# Editing a minibinder against 2-C-methyl-D-erythritol 2,4-cyclodiphosphate synthase

A surface that mixes acids, amides and lysines with a few nonpolar side chains poses an awkward problem: water already satisfies its polar groups, and a binder must compensate for whatever water it displaces. Here that surface spans helices and loops of bacterial 2-C-methyl-D-erythritol 2,4-cyclodiphosphate synthase, and the binder is a helical protein of 94 residues.

Target sequence: MYKVGIGYDVHQLKVGESLILGGVDIEFDKGIEGHSDGDVLVHSIIDSILGASSNGDLGKYFPSSDPKWKDCSSLKMLNIIYKDLIQGNYKIEHIDAVVILQQPNVSRYIDEMKSNILDTLNAIDFTISIKATTTDRLGFIGEGKGIACQAITTLIENR

Starting binder: GKREKFKKLAEEFEEKFYKILGKPDSIIEFRFELLKEYVSEKFDFKSEESLEKLERIMLNILRRGIRKVNKKKAEKLEKLFEKYLKKFKKVKNQ

Here is the predicted structure of the unmutated complex.
Amino acid sequence: MYKVGIGYDVHQLKVGESLILGGVDIEFDKGIEGHSDGDVLVHSIIDSILGASSNGDLGKYFPSSDPKWKDCSSLKMLNIIYKDLIQGNYKIEHIDAVVILQQPNVSRYIDEMKSNILDTLNAIDFTISIKATTTDRLGFIGEGKGIACQAITTLIENR
Amino acid sequence: GKREKFKKLAEEFEEKFYKILGKPDSIIEFRFELLKEYVSEKFDFKSEESLEKLERIMLNILRRGIRKVNKKKAEKLEKLFEKYLKKFKKVKNQ
Repeated sequence: MYKVGIGYDVHQLKVGESLILGGVDIEFDKGIEGHSDGDVLVHSIIDSILGASSNGDLGKYFPSSDPKWKDCSSLKMLNIIYKDLIQGNYKIEHIDAVVILQQPNVSRYIDEMKSNILDTLNAIDFTISIKATTTDRLGFIGEGKGIACQAITTLIENR
Repeated sequence: GKREKFKKLAEEFEEKFYKILGKPDSIIEFRFELLKEYVSEKFDFKSEESLEKLERIMLNILRRGIRKVNKKKAEKLEKLFEKYLKKFKKVKNQ
């Protein structure tokens, strides 16, 4: 049985913070301040996996109020979700994601993002697509004040 | 065997990396967890793709580490990376 989940995450871009996407340090003057490493791409993927498996959202498992997760790698969070909830119960069929930001151009980092995520999920049998787009300078993303990601995950139930 | 030598090399690389870096952040710690798991359980000694993946994992660790230290320490980390990548290649080809 195929199950589909969606994830969406958005963060403010602030001068002097690190920008981490898909576990990759992106060279830029702005980044994401937060309790974790602020990896909006990995967060949206986690939520899409949780959605597809009917397991809630990222905040249920990694609440920002818990200091245990302060500065935790989002890829480690993804690995925990996979091992605890998905492995053995589902097979990941496909992940499709889009990074929505005006600057910088991240195209040269996309293959490394894919590799980090696939390695974290011990991917043997599924594909991942990661794309990037701007908002044509419209709104808070186009003004360089924020970044967003959307992700869709397809799971197959093990029966 | 080769697998046990790989495990030892990964542990040595981590130990020496931390001596240069100081206290690692959780991202570096997790990436070393991935490295150790890969060499212990998943590396295929007959596969060039496995060596490419090993190098990629090690490079991701290096890239984060060098951004956290001064130029002198960054150069030491780069030399450490090259040294251990060469050691892994040598063991694979035995």

Every structure here is modelled, and every verdict on binding is a prediction drawn from those models, with nothing measured.

At the outset, the binder's second helix lays F30 against target L75, K76, N79 and T120, while its E33 and E37 pair with target K76 and K83. From the third helix, K53 and R56 reach target D119. Each candidate is made from the incumbent, the best design so far, and compared with it.

## N60K

N60K: a better predicted binder. The asparagine, on the third helix, hydrogen-bonds to target N116. Lysine keeps that bond, adds one to target S115 and forms a salt bridge with target D119. Its particular combination of reach, shape and charge seems to suit these surroundings, and the candidate becomes the incumbent.

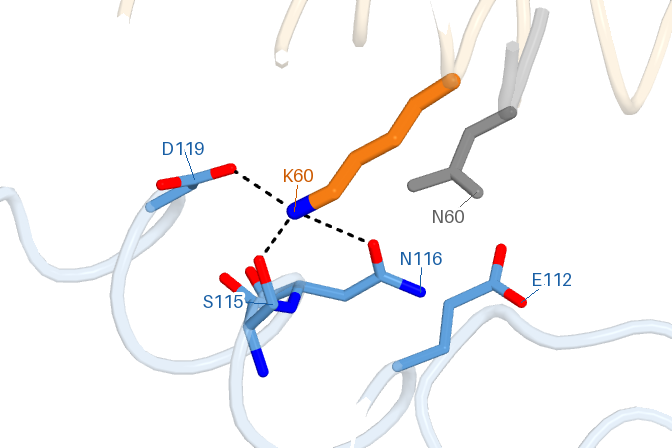
N60K beside target E112, S115, N116 and D119, with the old side chain gray, the new one orange and the target's residues blue. Only one of the repeated predictions is pictured each time, with dashes for its possible hydrogen bonds; only those that persist from model to model count as bonds in the text.

## R31K, E55K and K72E

When introduced into this binder, R31K, E55K and K72E improve predicted binding. Position 31, on the second helix, trades a hydrogen bond to the backbone of target G23 for one to target N116. Positions 55 and 72, on the third and fourth helices, make no lasting contact before or after.

Elsewhere, binder I27 settles against target G23 and binder K68 pairs with target D25, while binder S26, K42 and K60 let go of target C72, N122 and N116, respectively. No single edit can take the credit, and all three carry forward.

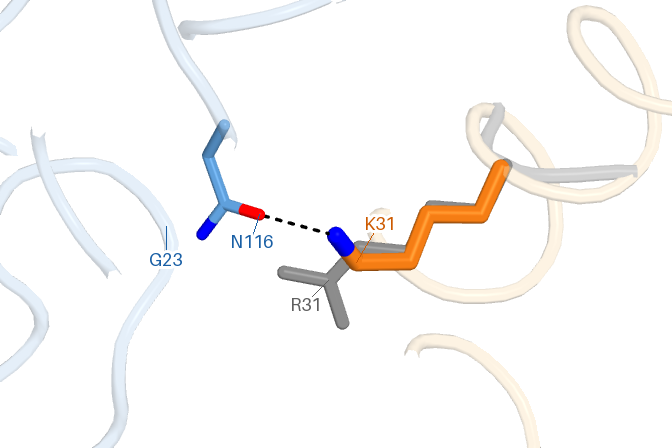
R31K with target G23 and N116.

## E33K, K60Y, R64Q and R67K

E33K, K60Y, R64Q and R67K on this target: probable impairment, and a large one. In the incumbent, these positions form salt bridges with target K76, D119, D25 and E112, respectively. The candidate cannot be placed reliably, so its contacts are unknown. Facing a target lysine with another lysine while removing two cations plausibly spoils the charge matching. The incumbent stays.

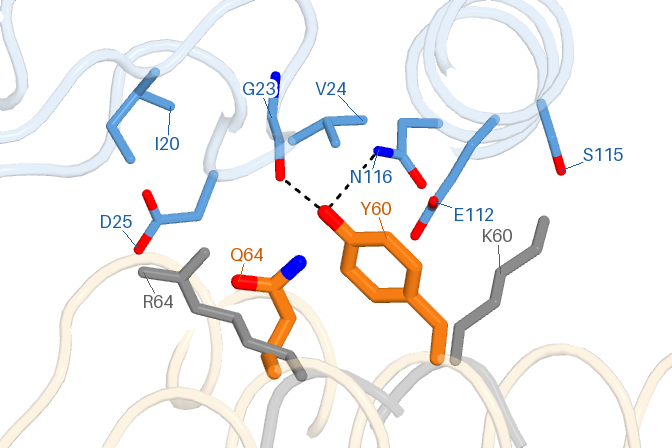
K60Y and R64Q near target G23, D25, E112, S115 and N116.

## K60R

K60R: a far worse binder by prediction. Arginine retains the salt bridge with target D119 but merely rests against target S115, where lysine makes a hydrogen bond. That loss may contribute, though it hardly explains so large a drop. Positive charge alone is apparently insufficient, and lysine is kept.

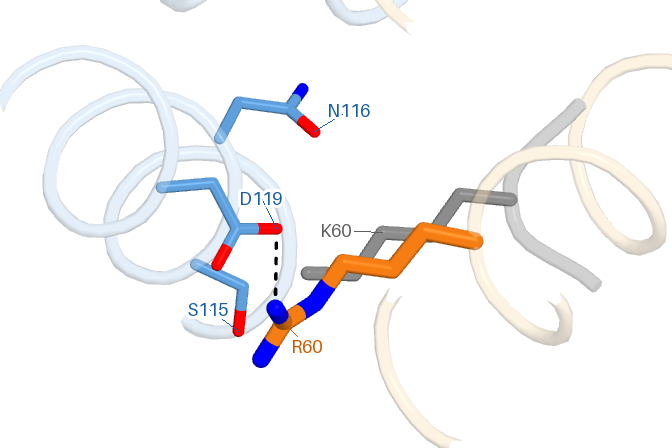
K60R with target S115, N116 and D119.

## S26Y, F30W, K53L and R67K

Introduced together, S26Y, F30W, K53L and R67K are predicted to impair binding severely. Beforehand, binder S26 lies against target S73, F30 occupies the patch around target L75, K53 grazes target N122 and R67 pairs with target E112. Afterwards, no dependable arrangement emerges. Two bulkier side chains may crowd the second helix's contact face, but the four edits cannot be separated, and none is retained.

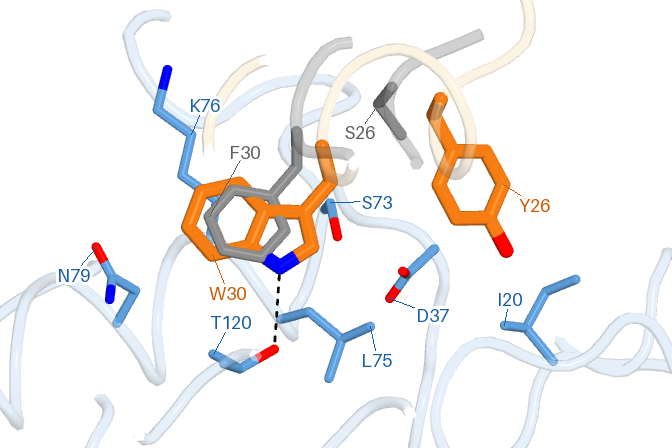
F30W and S26Y near target S73, L75, K76, N79 and T120.

## I57K

I57K on this target: a probable improvement in modelled binding. Neither side chain at this third-helix position holds a steady contact with the target, so the contacts do not explain the gain. Longer-range attraction to the target's acids is one possibility. K57 joins the incumbent.

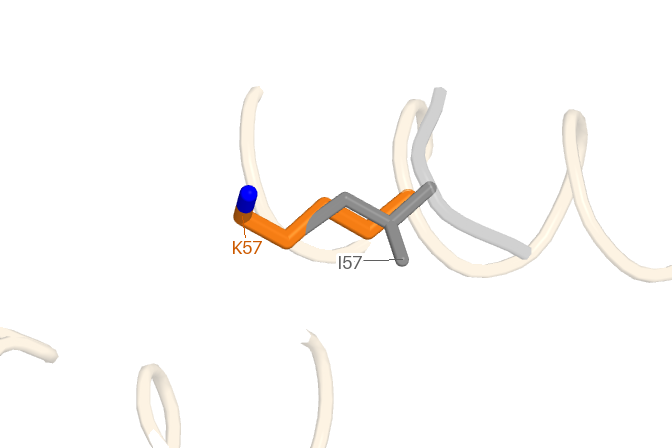
I57K, with no target residue close enough to be drawn.

## L34K

L34K: a much worse predicted binder. The leucine, on the second helix, sits against target D119. Lysine might seem a natural partner for that acid, yet the candidate finds no convincing placement. Perhaps this position needs nonpolar packing and is too enclosed to accommodate a charge. Leucine stays.

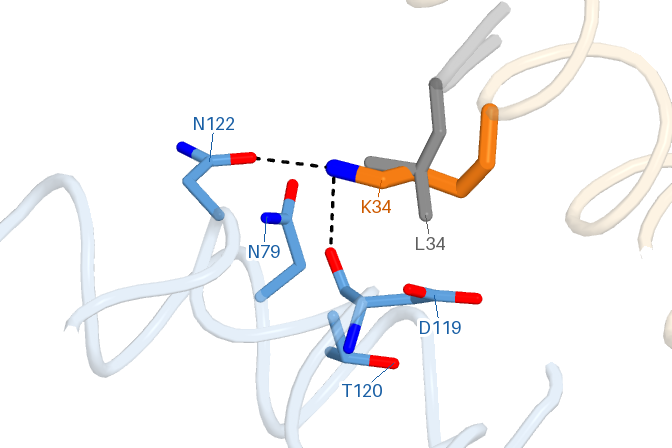
L34K with target N79, D119, T120 and N122.

## S26N, E33P, L59K and K60N

In this binder, S26N, E33P, L59K and K60N sharply weaken computed binding. The edits alter the residue touching target S73 and remove the charges that pair with target K76 and D119; binder L59 has no regular target contact to lose. The new complex is too uncertain to read. Proline within the second helix could also disrupt its backbone hydrogen bonds, though that effect is not isolated. The incumbent stands.

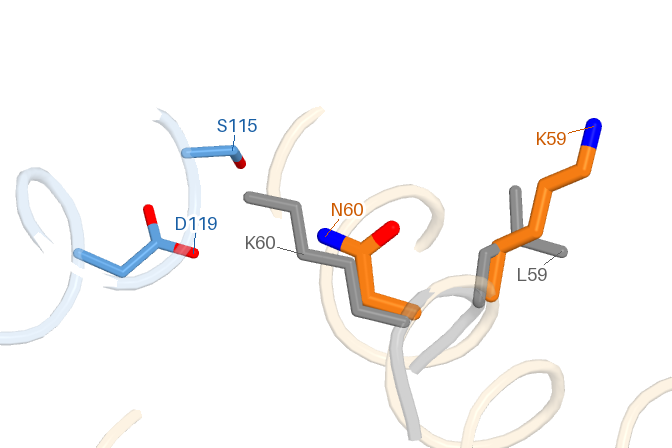
K60N and L59K laid onto the earlier design's pose, with target S115 and D119.

## S26P

S26P on this target: a probable wash in predicted binding. Proline leans on target S73 just as serine does, suggesting that the hydroxyl contributes little here. The position lies early in the second helix, where proline is generally easier to accommodate. The incumbent keeps serine.

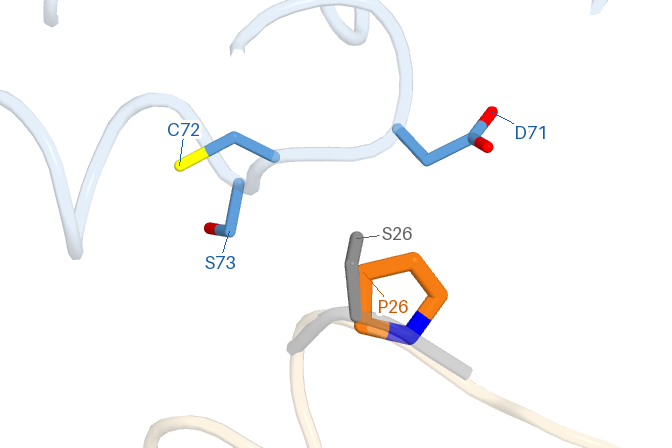
S26P with target D71, C72 and S73.

## F30Y, K60Q and R67K

F30Y, K60Q and R67K: a worse binder in the model. Tyrosine preserves packing against target L75, K76 and N79 and hydrogen-bonds to target T120. Glutamine gives up target S115 and D119, instead touching target E112 and hydrogen-bonding to N116. Position 67 loses its salt bridge with target E112 and only brushes target D25, I26 and E27.

The whole binder shifts, rearranging other contacts and bringing its K53 to target D119. The new interactions presumably fail to repay the two lost salt bridges, although tyrosine may share the blame. The edits are dropped.

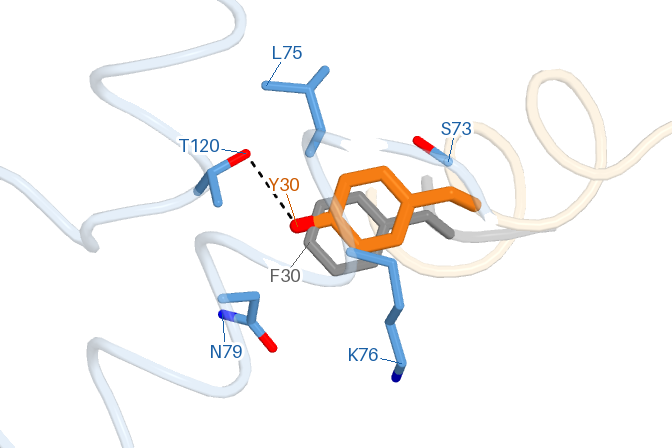
F30Y with target S73, L75, K76, N79 and T120.

## F30M

When introduced alone, F30M is expected to impair binding greatly. Phenylalanine spans target L75, K76, N79 and T120, whereas the methionine candidate has no trustworthy bound position. Nonpolar character seems insufficient: the patch probably favors the size and flat shape of the phenyl ring. F30 remains.

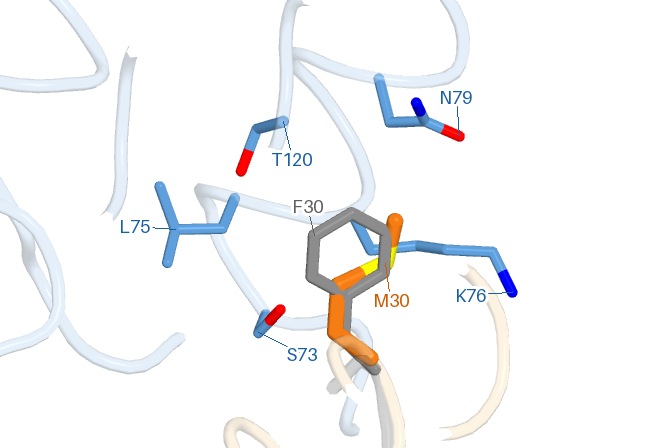
F30M with target S73, L75, K76, N79 and T120.

## K60R with K57 present

K60R on the present incumbent: probable improvement in computed binding. This time arginine keeps both the hydrogen bond to target S115 and the salt bridge with target D119, and also presses against that aspartate. Binder K57 now pairs with target D119 too, and binder R63 packs against target E112, while binder S26 loses its packing with target S73.

Only I57K distinguishes this candidate from the earlier K60R candidate, so arginine's value depends on its neighbor one helical turn away. R60 is carried forward.

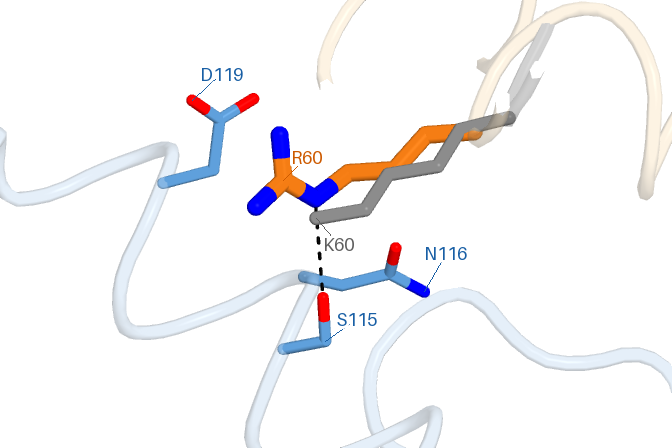
K60R beside target S115, N116 and D119.

## K31Q, L51K, K57I and R60N

K31Q, L51K, K57I and R60N: a worse predicted binder. Glutamine preserves the hydrogen bond to target N116, and third-helix position 51 has no stable target contact either way. Isoleucine only packs against target D119, while asparagine hydrogen-bonds to target S115 and D119, so both positions surrender their salt bridges.

Binder R56 picks up target D119 and binder R67 meets target Y109, but binder R63 loses its bridge to target E112. Reduced charge pairing is a reasonable explanation, and the incumbent is unchanged.

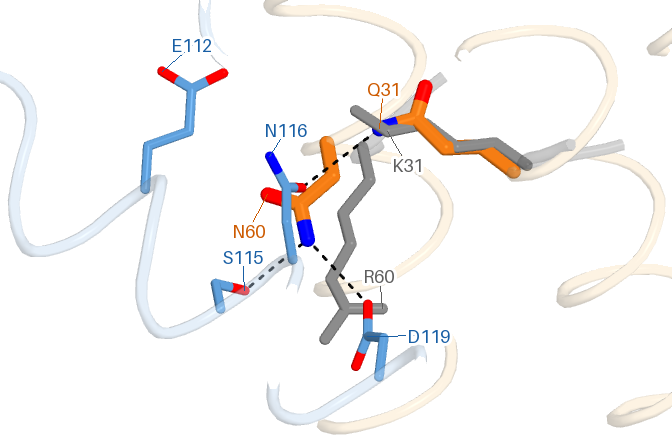
R60N and K31Q with target E112, S115, N116 and D119.

## Y18F, S26P, K31Q and K42Q

Introduced as a set, Y18F, S26P, K31Q and K42Q improve modelled binding. Position 18, on the first helix, makes no persistent target contact. Position 26 still skims target D71 and S73, and position 42, on the second helix, still skims target N122. At position 31, the hydrogen bond to target N116 fades to a light touch, while binder R60 gains packing against that asparagine. These small changes do not clearly account for the gain, and all four edits are kept.

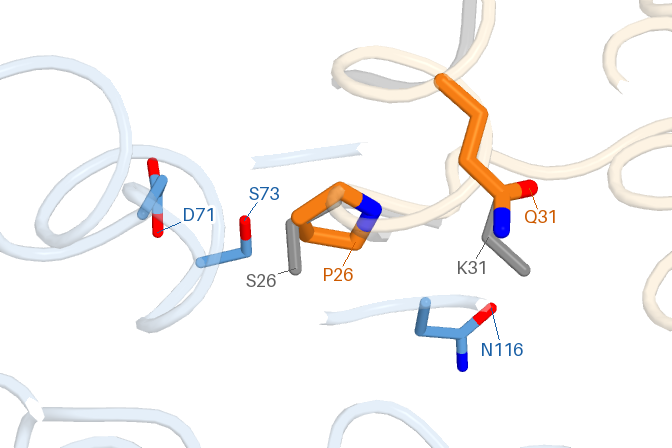
S26P and K31Q with target D71, S73 and N116.

## F30Y

F30Y on this target: probable impairment, predicted to be large. Phenylalanine's contacts with target L75, K76, N79 and T120 give way to an unresolved complex. The added hydroxyl may be costly to fit or bury. Tyrosine does find a hydrogen bond in the earlier, shifted candidate, but that design also falls short. Phenylalanine is retained.

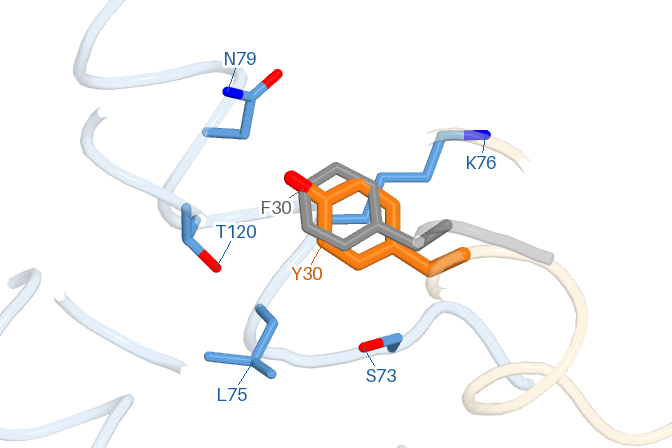
F30Y beside target S73, L75, K76, N79 and T120.

## P26E, L34K, R60V and R67M

P26E, L34K, R60V and R67M: a far worse binder by computation. Binder P26 contributes only glancing contacts, but L34 rests on target D119, R60 engages target S115, N116 and D119, and R67 pairs with target E112. The replacements yield no credible placement. L34K is already damaging alone in an earlier incumbent, and losing two arginines plausibly adds to the harm. None is adopted.

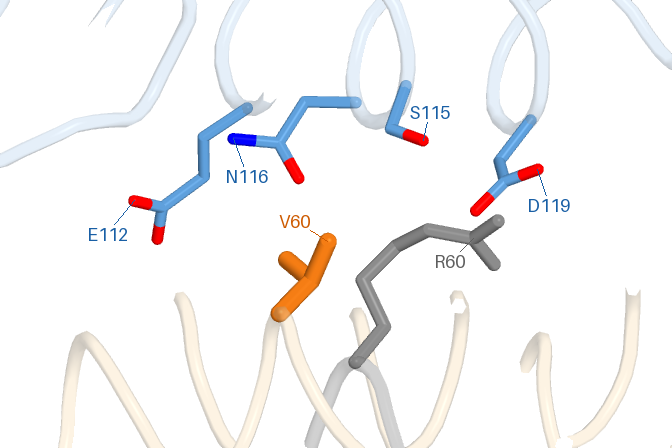
R60V with target E112, S115, N116 and D119.

## What this target wants from a binder

The best design carries Y18F, S26P, R31Q, K42Q, E55K, I57K, N60R and K72E. It is predicted to bind far better than the start, with a confidently modelled interface.

Final binder: GKREKFKKLAEEFEEKFFKILGKPDPIIEFQFELLKEYVSEQFDFKSEESLEKLKRKMLRILRRGIRKVNKEKAEKLEKLFEKYLKKFKKVKNQ

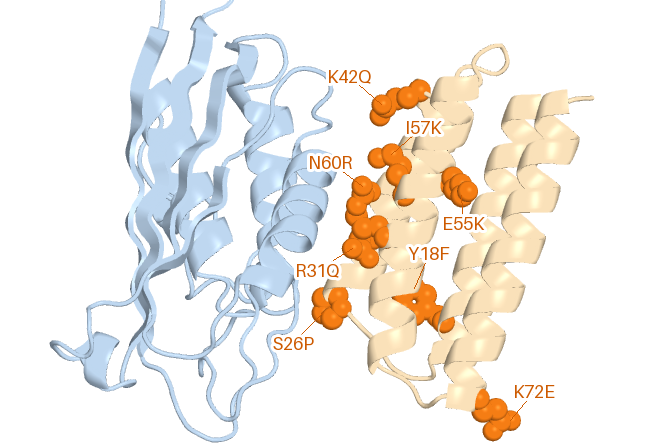
The final complex, with the target pale blue, the binder pale orange and side chains that differ from the start as orange spheres.

On the binder's second helix, the predictions favor nonpolar packing flanked by acids. F30 covers target L75, K76, N79 and T120, I27 meets target I20 and G23, and L34 lies against target D119. Alongside them, E33 and E37 pair with target K76 and K83.

On the third helix, they favor long, positively charged side chains. K57 and R60 converge on target D119, R63 and R67 on target E112, and R64 and K68 on target D25. Position 60 does best when it combines its salt bridge with a hydrogen bond to target S115, and arginine surpasses lysine there only with K57 present. Several of the other pairings rest on modelled contacts without an individual test.

The predictions argue most directly against methionine or tyrosine at binder position 30 and lysine at 34. Candidates that remove several salt bridges also fare poorly, although their combined edits leave the cost of each bridge uncertain.